# Mutating a nanobody against a mannose-6-phosphate isomerase domain protein

The target is a mannose-6-phosphate isomerase type II C-terminal domain-containing protein from Actinomycetota.

Target sequence: MQIQKPWGSVKEYALNQTATVRIVYLEPNKETSLHSHNLRDDMWIILDKDVRVQIGDEVKKTKPGDEFVIPSETLHRILSGKTPARVLEIAFGYASEEDIHRLADDYGRTD

Starting nanobody, numbered sequentially like the target: QVQLQESGGGLVQAGGSLRLSCAASAAVSNFFITGWYRQAPGKERAAAAAAFSNGNTYAADSVKGRFTISRDNAKNTVYLQMNSLKPEDTAVYYCAATLYGRPGRKYWGQGTQVTVSS

In silico complex, binder last:
Amino acid sequence: MQIQKPWGSVKEYALNQTATVRIVYLEPNKETSLHSHNLRDDMWIILDKDVRVQIGDEVKKTKPGDEFVIPSETLHRILSGKTPARVLEIAFGYASEEDIHRLADDYGRTD
Amino acid sequence: QVQLQESGGGLVQAGGSLRLSCAASAAVSNFFITGWYRQAPGKERAAAAAAFSNGNTYAADSVKGRFTISRDNAKNTVYLQMNSLKPEDTAVYYCAATLYGRPGRKYWGQGTQVTVSS
């Protein structure tokens, strides 16, 4: 919801809602695992340039300020380019490592 | 408990349109996250479209530009408008919702069959 103010507006992402809020930091030329979770829905806000995301099947280029919804049971990953990158992740529901279902992982953590 | 009931499924020719409805027992203005999931024969359930109350949306790549999620607070109903339907869209479609103040609870409808013939 976007609330109008005399000086601009407020966009709400969580109003009186329990959420897990994180900065995902990627070193250059890295990617997170391609995975899904069943017990939460996520939003991403891209903070830095040179970030690509995969949500479902499509890898997309992004720009700072872009926002994405990742519903539960949806495969996703974040890919950095030549510079370090931060992504703000807001998770609603139950955030647990045990609910991460990895399809592919550069670091040997599938299954 | 929130009850969700889908309707509007059926048989449609490729290229046609359908609008699915999801009637809710709770006010849809109180829905924080709404989604339409689908399960095709022999496949795992997957999100087709979703919306957060702040206006942010998701659409699966296979349906982007063809499916639109909306809601009508007066009718207490969430919709999925499906255009340019393809045989690959054949699935059971489920409405799902998360309400404000109830994190970690996702409510599901019973499903409605959509069959797209060539």

All structures are modelled, and every binding outcome is a prediction drawn from them rather than a measurement.

## Trial 1: tyrosine 58 to histidine, glycine 104 to valine

Are these mutations predicted to be deleterious to binding?

Result: Yes, strongly, and no reliable complex emerges. In the binder's CDR2, Tyr58 lies against target Ile55, Val69, Pro71 and Thr74, a largely nonpolar patch that may suit the smaller, more polar histidine poorly. Valine could also strain CDR3, where Gly104 only grazes target Gly93. The starting design stays.

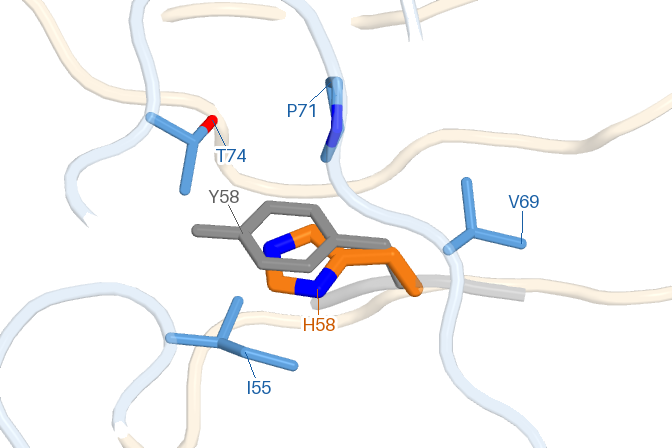
Tyrosine 58 to histidine, with the old side chain gray, the new one orange and target Ile55, Val69, Pro71 and Thr74 blue. In every panel, a dashed line is a polar contact in that particular model; the text counts only contacts that most of the models share.

## Trial 2: phenylalanine 32 to tryptophan, asparagine 54 to valine

Is this variant predicted to be the better binder?

Result: No, it is predicted worse and set aside. In CDR1, Trp32 rests on target Phe92 just as phenylalanine does. In CDR2, Val54 touches target Tyr13 but gives up asparagine's hydrogen bond to the target's Glu12 backbone. That loss may matter, although new hydrogen bonds form elsewhere.

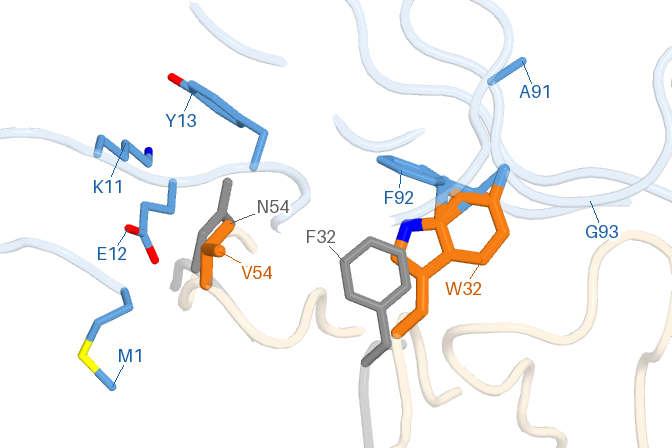
Asparagine 54 to valine and phenylalanine 32 to tryptophan, near target Glu12, Tyr13 and Phe92.

## Trial 3: phenylalanine 52 to tryptophan, asparagine 54 to isoleucine

True or false: this pair strengthens predicted binding.

Result: False; it weakens, and neither mutation is kept. The binder's Phe52, in CDR2, covers target Met43, Val69 and Phe92. Tryptophan loses the Phe92 contact, perhaps because its larger ring fits awkwardly. Ile54, like valine, trades the hydrogen bond to target Glu12 for contact with Tyr13.

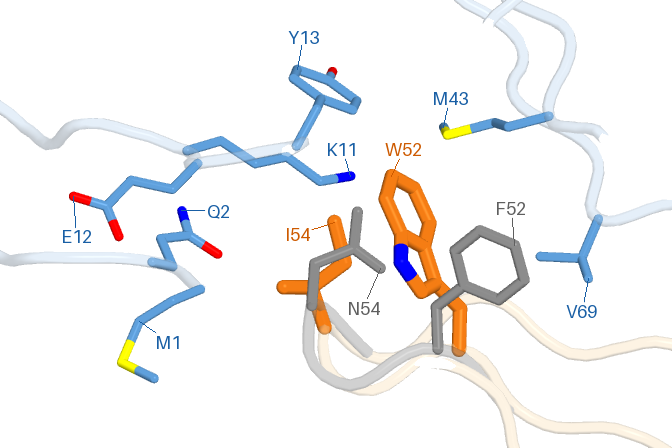
Phenylalanine 52 to tryptophan and asparagine 54 to isoleucine, near target Glu12, Tyr13, Met43 and Val69.

## Trial 4: phenylalanine 32 to lysine, isoleucine 33 to phenylalanine, tyrosine 58 to phenylalanine

Indicate whether these mutations raise, lower or preserve predicted binding.

Result: They lower it sharply, and the starting design stays. Binder Phe32 and Ile33, both in CDR1, share target Phe92, with Ile33 also touching Asp41. The variant changes their charge and shape while removing the hydroxyl of binder Tyr58. It has no dependable pose, so contacts cannot identify the cause.

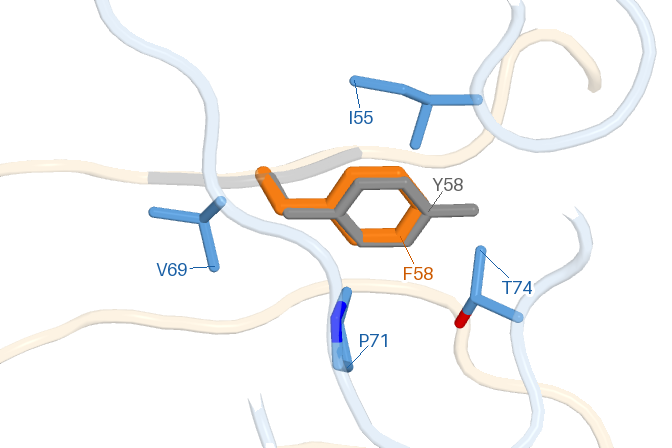
Tyrosine 58 to phenylalanine, overlaid on the earlier design's pose beside target Ile55, Val69, Pro71 and Thr74.

## Trial 5: phenylalanine 52 to leucine, threonine 57 to serine, tyrosine 58 to phenylalanine

Are these CDR2 mutations expected to be deleterious to binding?

Result: No; they are predicted to be advantageous, and all three carry forward. Leu52 retains target Met43, Val69 and Phe92, while Phe58 retains all of tyrosine's partners. Ser57, like threonine, hardly reaches target Val69. A smaller side chain and a less polar ring may suit this hydrophobic strand surface, but the contacts show no clear gain, and framework Tyr37 even loses a hydrogen bond to target Ser72.

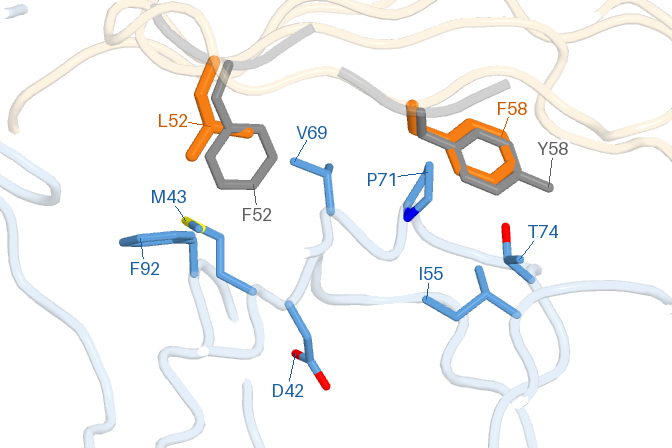
Tyrosine 58 to phenylalanine and phenylalanine 52 to leucine, against target Met43, Ile55, Val69, Pro71 and Phe92.

## Trial 6: isoleucine 33 to phenylalanine, leucine 52 to methionine

Is this variant predicted to bind better than the best design so far?

Result: Yes, predicted better, and both mutations stay. Phe33 keeps target Asp41 and reaches Pro71 in place of Phe92; aromatic rings often sit well on proline. Flexible Met52 holds leucine's partners and adds target Asp41, so the pair may fill this surface more fully. Binder Tyr37 regains its bond to target Ser72, and binder Asn54 shifts its bond to the target's Tyr13 backbone.

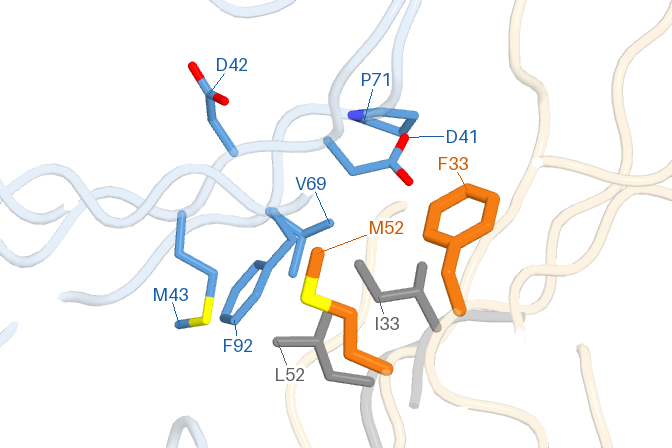
Leucine 52 to methionine and isoleucine 33 to phenylalanine, against target Asp41, Met43, Val69, Pro71 and Phe92.

## Trial 7: asparagine 54 to aspartate, lysine 106 to valine

True or false: these mutations strengthen modelled binding.

Result: False; it becomes far weaker, with no credible pose, and both are dropped. Aspartate cannot donate a side-chain hydrogen bond to the target's Tyr13 backbone as asparagine can. In CDR3, valine cannot replace Lys106's salt bridge with target Asp41 or its hydrogen bond to Ser72. Both also make the binder more negative against an acidic surface, a plausible further cost.

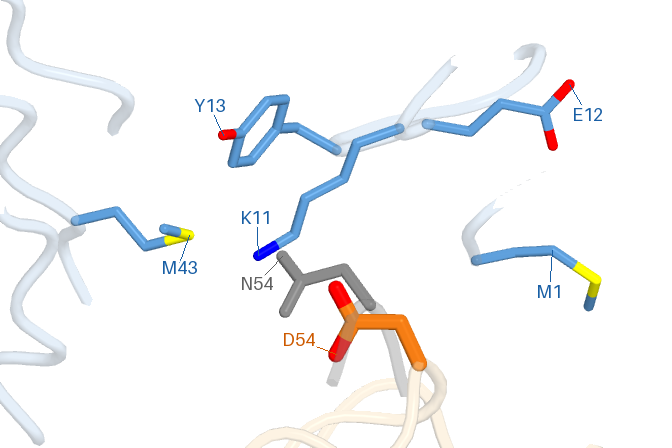
Asparagine 54 to aspartate, overlaid on the earlier design's pose near target Met1, Glu12 and Tyr13.

## Trial 8: phenylalanine 32 to tryptophan, asparagine 56 to glutamate, proline 103 to threonine

Indicate whether this combination raises, lowers or preserves predicted binding.

Result: It lowers it greatly and is discarded. In CDR2, neutral Asn56 hydrogen-bonds to both target Lys11 and Glu67. Glutamate forms a salt bridge with the first but brings like charge near the second, probably a poor exchange. In CDR3, Thr103 loses proline's contacts with target Gln17 and Phe92, while Trp32 swaps target Gln17 for Tyr13.

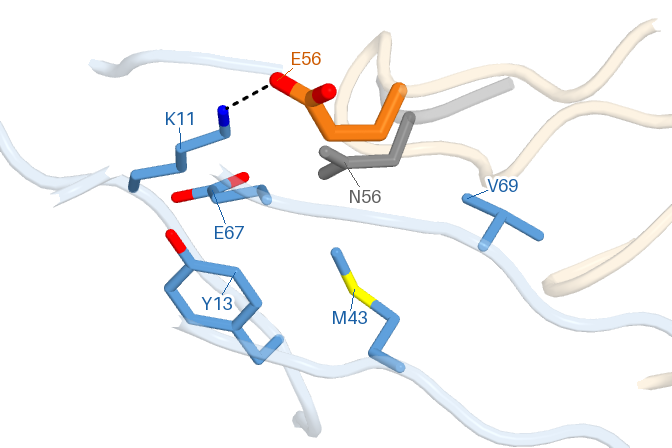
Asparagine 56 to glutamate, near target Lys11, Met43 and Glu67.

## Trial 9: phenylalanine 33 to isoleucine, tyrosine 100 to leucine

Is this pair predicted to harm binding?

Result: Yes, severely, so neither is kept. Ile33 touches target Asp41 but misses Pro71, supporting the idea that a ring is useful here. In CDR3, Leu100 keeps target Gln17 but loses tyrosine's packing and hydrogen bond at Leu15. The two effects cannot be separated.

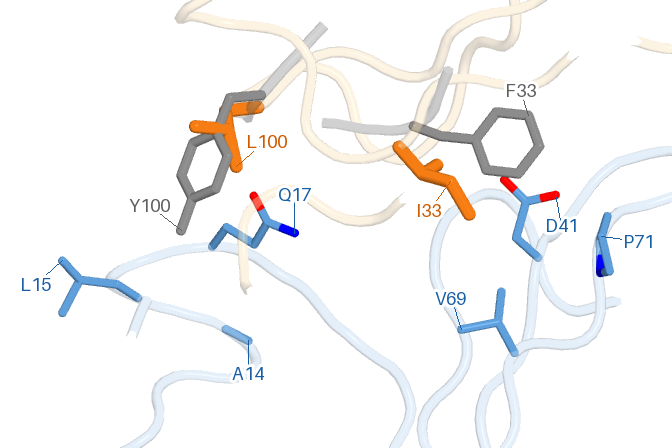
Tyrosine 100 to leucine and phenylalanine 33 to isoleucine, near target Leu15, Gln17, Asp41 and Pro71.

## Trial 10: phenylalanine 32 to isoleucine, tyrosine 100 to leucine

Is this variant the better binder in the model?

Result: No, it is predicted worse and left behind. Ile32 preserves contact with target Gln17 and Phe92, while Leu100 again loses Leu15. The decline is milder than in trial 9, which shares Leu100, suggesting that isoleucine costs more at binder position 33 than at 32.

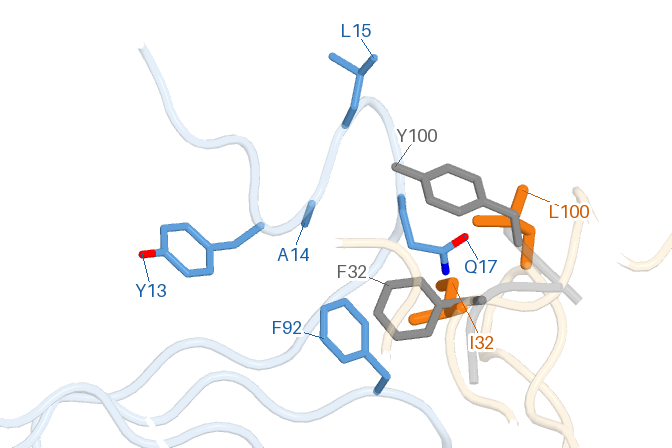
Phenylalanine 32 to isoleucine and tyrosine 100 to leucine, near target Leu15, Gln17 and Phe92.

## Trial 11: asparagine 56 to valine, phenylalanine 58 to leucine

True or false: these mutations improve predicted binding.

Result: False; it gets much weaker, and both are rejected. Val56 touches target Met43, Glu67, Phe68 and Val69 but cannot hydrogen-bond to Lys11 or Glu67. Leu58 keeps target Ile55 and Pro71 but loses Val69. Added nonpolar contact at 56 seems unable to repay the lost bonds and the missing ring.

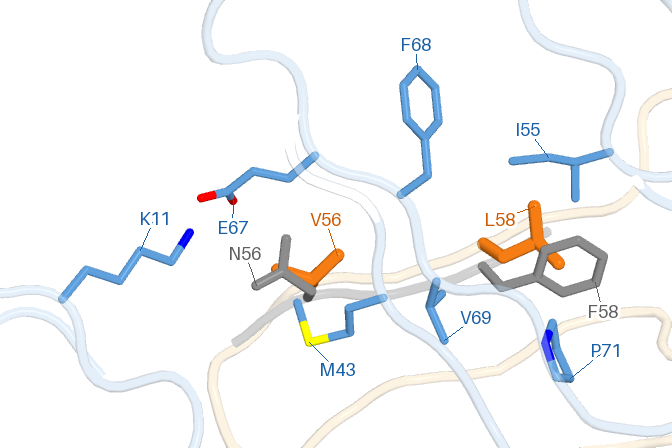
Asparagine 56 to valine and phenylalanine 58 to leucine, near target Lys11, Ile55, Glu67, Val69 and Pro71.

## Trial 12: phenylalanine 32 to serine, phenylalanine 33 to leucine, phenylalanine 58 to tyrosine

Indicate whether these mutations raise, lower or preserve expected binding.

Result: They lower it, and none carries forward. Ser32 loses target Gln17, and Leu33, like isoleucine, misses Pro71. CDR3 also loses hydrogen bonds to target Leu15 and Gln17. Tyr58 touches the same residues as phenylalanine, so the smaller CDR1 side chains are the likelier cause.

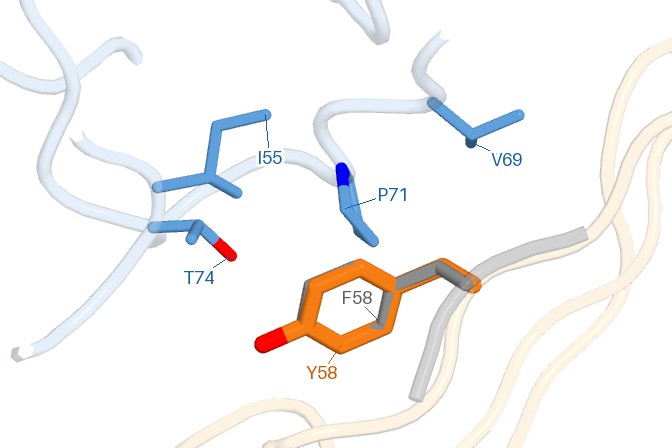
Phenylalanine 58 to tyrosine, beside target Ile55, Val69, Pro71 and Thr74.

## Trial 13: phenylalanine 32 to leucine, arginine 102 to methionine, glycine 104 to alanine

Is this combination predicted to be deleterious to binding?

Result: Yes, strongly; it finds no trustworthy pose and is dropped. Leucine replaces a ring lying on target Gln17 and Phe92. CDR3's Arg102 and Gly104 only brush the target, so their contacts explain little. As in trial 1, replacing glycine may disturb the loop's shape, though neither trial isolates it.

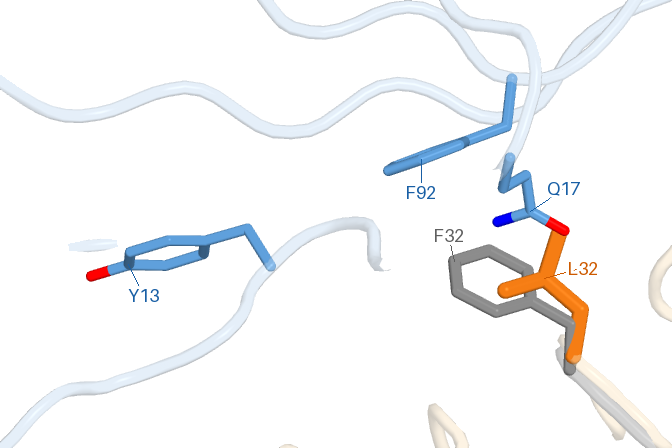
Phenylalanine 32 to leucine, overlaid on the earlier design's pose near target Tyr13, Gln17 and Phe92.

## Trial 14: phenylalanine 32 to lysine, asparagine 54 to threonine, tyrosine 100 to threonine

Is this variant predicted to bind better than the best design so far?

Result: Yes, predicted better, and all three carry forward. Lys32 stays against target Phe92 while hydrogen-bonding to Gln17 and the Tyr13 backbone, so its long chain and polar tip both appear useful. Thr54 gives up asparagine's hydrogen bonds but rests on target Tyr13 and Met43. Thr100 exchanges target Leu15 for Phe92, and neighbouring binder Thr98 gains a bond to target Asp41.

The credit belongs to the group. This design also contains every mutation from trial 4, so their effect evidently depends on the surrounding residues.

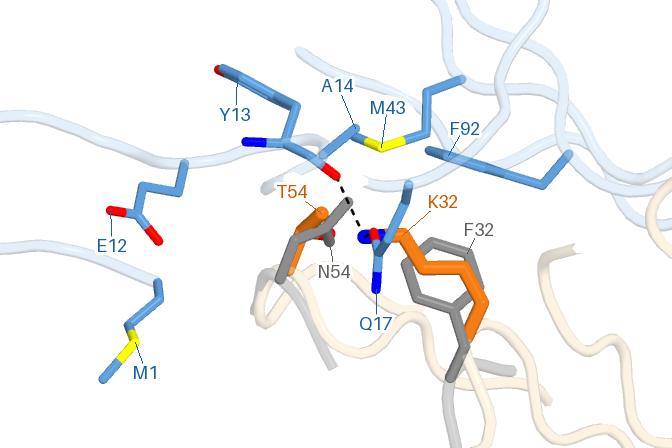
Asparagine 54 to threonine and phenylalanine 32 to lysine, near target Tyr13, Gln17, Met43 and Phe92.

## Trial 15: lysine 32 to serine, phenylalanine 33 to aspartate

True or false: this pair strengthens predicted binding.

Result: False; it falls steeply, no convincing complex forms, and both are discarded. Serine is probably too short to reach lysine's hydrogen-bond partners, target Tyr13 and Gln17. Aspartate removes the ring from target Pro71 and would put negative charge beside Asp41.

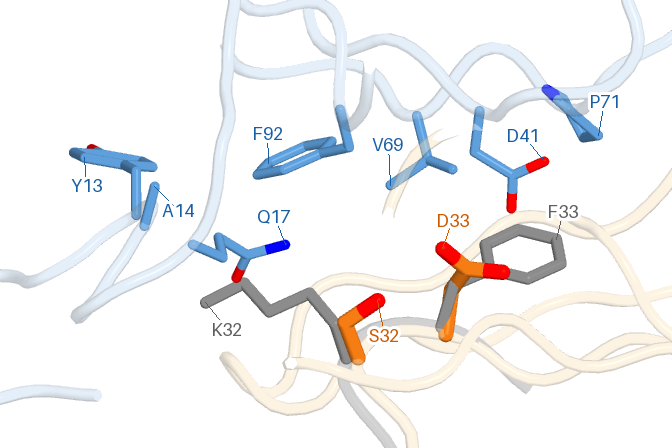
Lysine 32 to serine and phenylalanine 33 to aspartate, near target Tyr13, Gln17, Asp41 and Pro71.

## Trial 16: lysine 32 to glycine, alanine 50 to threonine, glycine 101 to asparagine

Indicate whether these mutations raise, lower or preserve modelled binding.

Result: They lower it greatly, and none stays. Gly32 has no lasting target contact, forfeiting lysine's bonds and packing, which is the most visible loss. CDR2's Thr50 meets target Pro71 more fully than alanine, while CDR3's Asn101 loses glycine's faint touch on target Thr18.

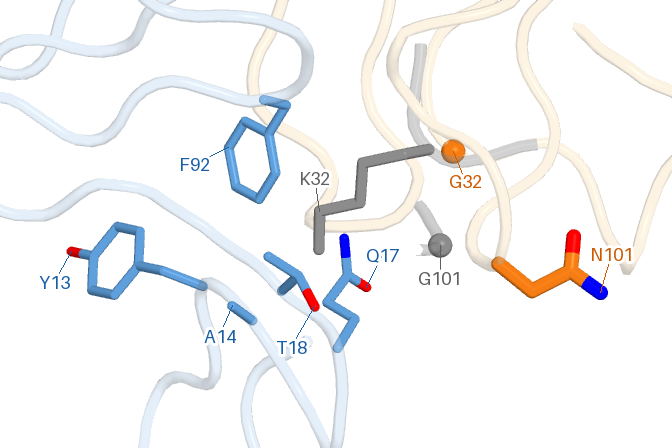
Lysine 32 to glycine and glycine 101 to asparagine, near target Tyr13, Gln17, Thr18 and Phe92.

## Trial 17: lysine 32 to serine, arginine 102 to leucine, arginine 105 to lysine

Are these mutations expected to be deleterious to binding?

Result: Yes, deleterious, and they are set aside. Ser32 still touches target Phe92 but loses both hydrogen bonds. In CDR3, Leu102 settles against target Thr18, while Lys105 loses arginine's marginal contact with Gly93. The decline is milder than in trial 15, which shares Ser32, hinting that Asp33 adds considerable harm there.

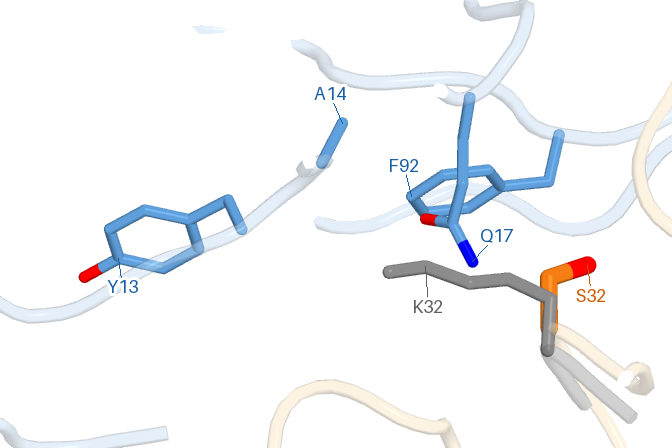
Lysine 32 to serine, near target Tyr13, Ala14, Gln17 and Phe92.

## Trial 18: lysine 32 to leucine, phenylalanine 33 to isoleucine, asparagine 56 to valine

Is this variant predicted to be the better binder?

Result: No, it is predicted far worse and is not kept. Leu32 touches target Gln17 and Phe92 without hydrogen-bonding. Ile33 exchanges target Pro71 for Phe92, and Val56 again loses the bonds to target Lys11 and Glu67. Nonpolar contact appears to be a poor substitute for these polar links.

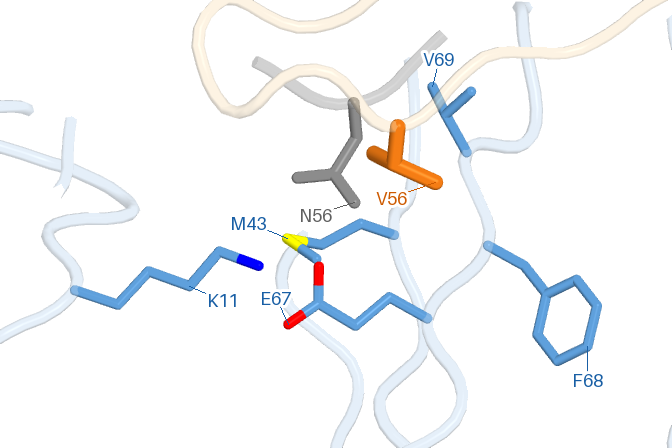
Asparagine 56 to valine, near target Lys11, Met43, Glu67, Phe68 and Val69.

## The final design and the target's preferences

The best design overall comes from trial 14. It has a confidently modelled interface and is predicted to bind far better than the starting nanobody. Its new residues are Lys32, Phe33, Met52, Thr54, Ser57, Phe58 and Thr100.

Final sequence: QVQLQESGGGLVQAGGSLRLSCAASAAVSNFKFTGWYRQAPGKERAAAAAAMSTGNSFAADSVKGRFTISRDNAKNTVYLQMNSLKPEDTAVYYCAATLTGRPGRKYWGQGTQVTVSS

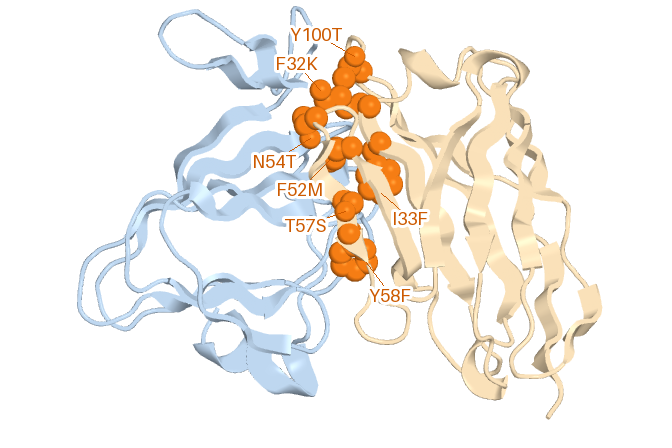
The final complex, with the target pale blue, the binder pale orange and side chains that differ from the start as orange spheres.

Every trial changes several residues, so preferences at single positions are inferences. The predictions favor a hydrophobic centre: flexible methionine at binder position 52 over target Met43, Val69 and Phe92, with phenylalanines at 33 and 58 meeting target Pro71.

Around that centre, they favor polar side chains of suitable reach. Binder Lys32 bonds to target Tyr13 and Gln17 when accompanied by compact threonines at 54 and 100, and neutral Asn56 bridges target Lys11 and Glu67. Binder Lys106 and Thr98 engage target Asp41, while framework Tyr37 and Arg45 hold target Ser72 and Glu73.

The predictions disfavor variants that place acidic residues at binder positions 33, 54 or 56, put tryptophan at 32 or 52, or replace the rings at 33 and 58 with smaller side chains. They also favor leaving Asn56 and Gly104 alone and, once Lys32 is in place, avoiding anything shorter or purely nonpolar there.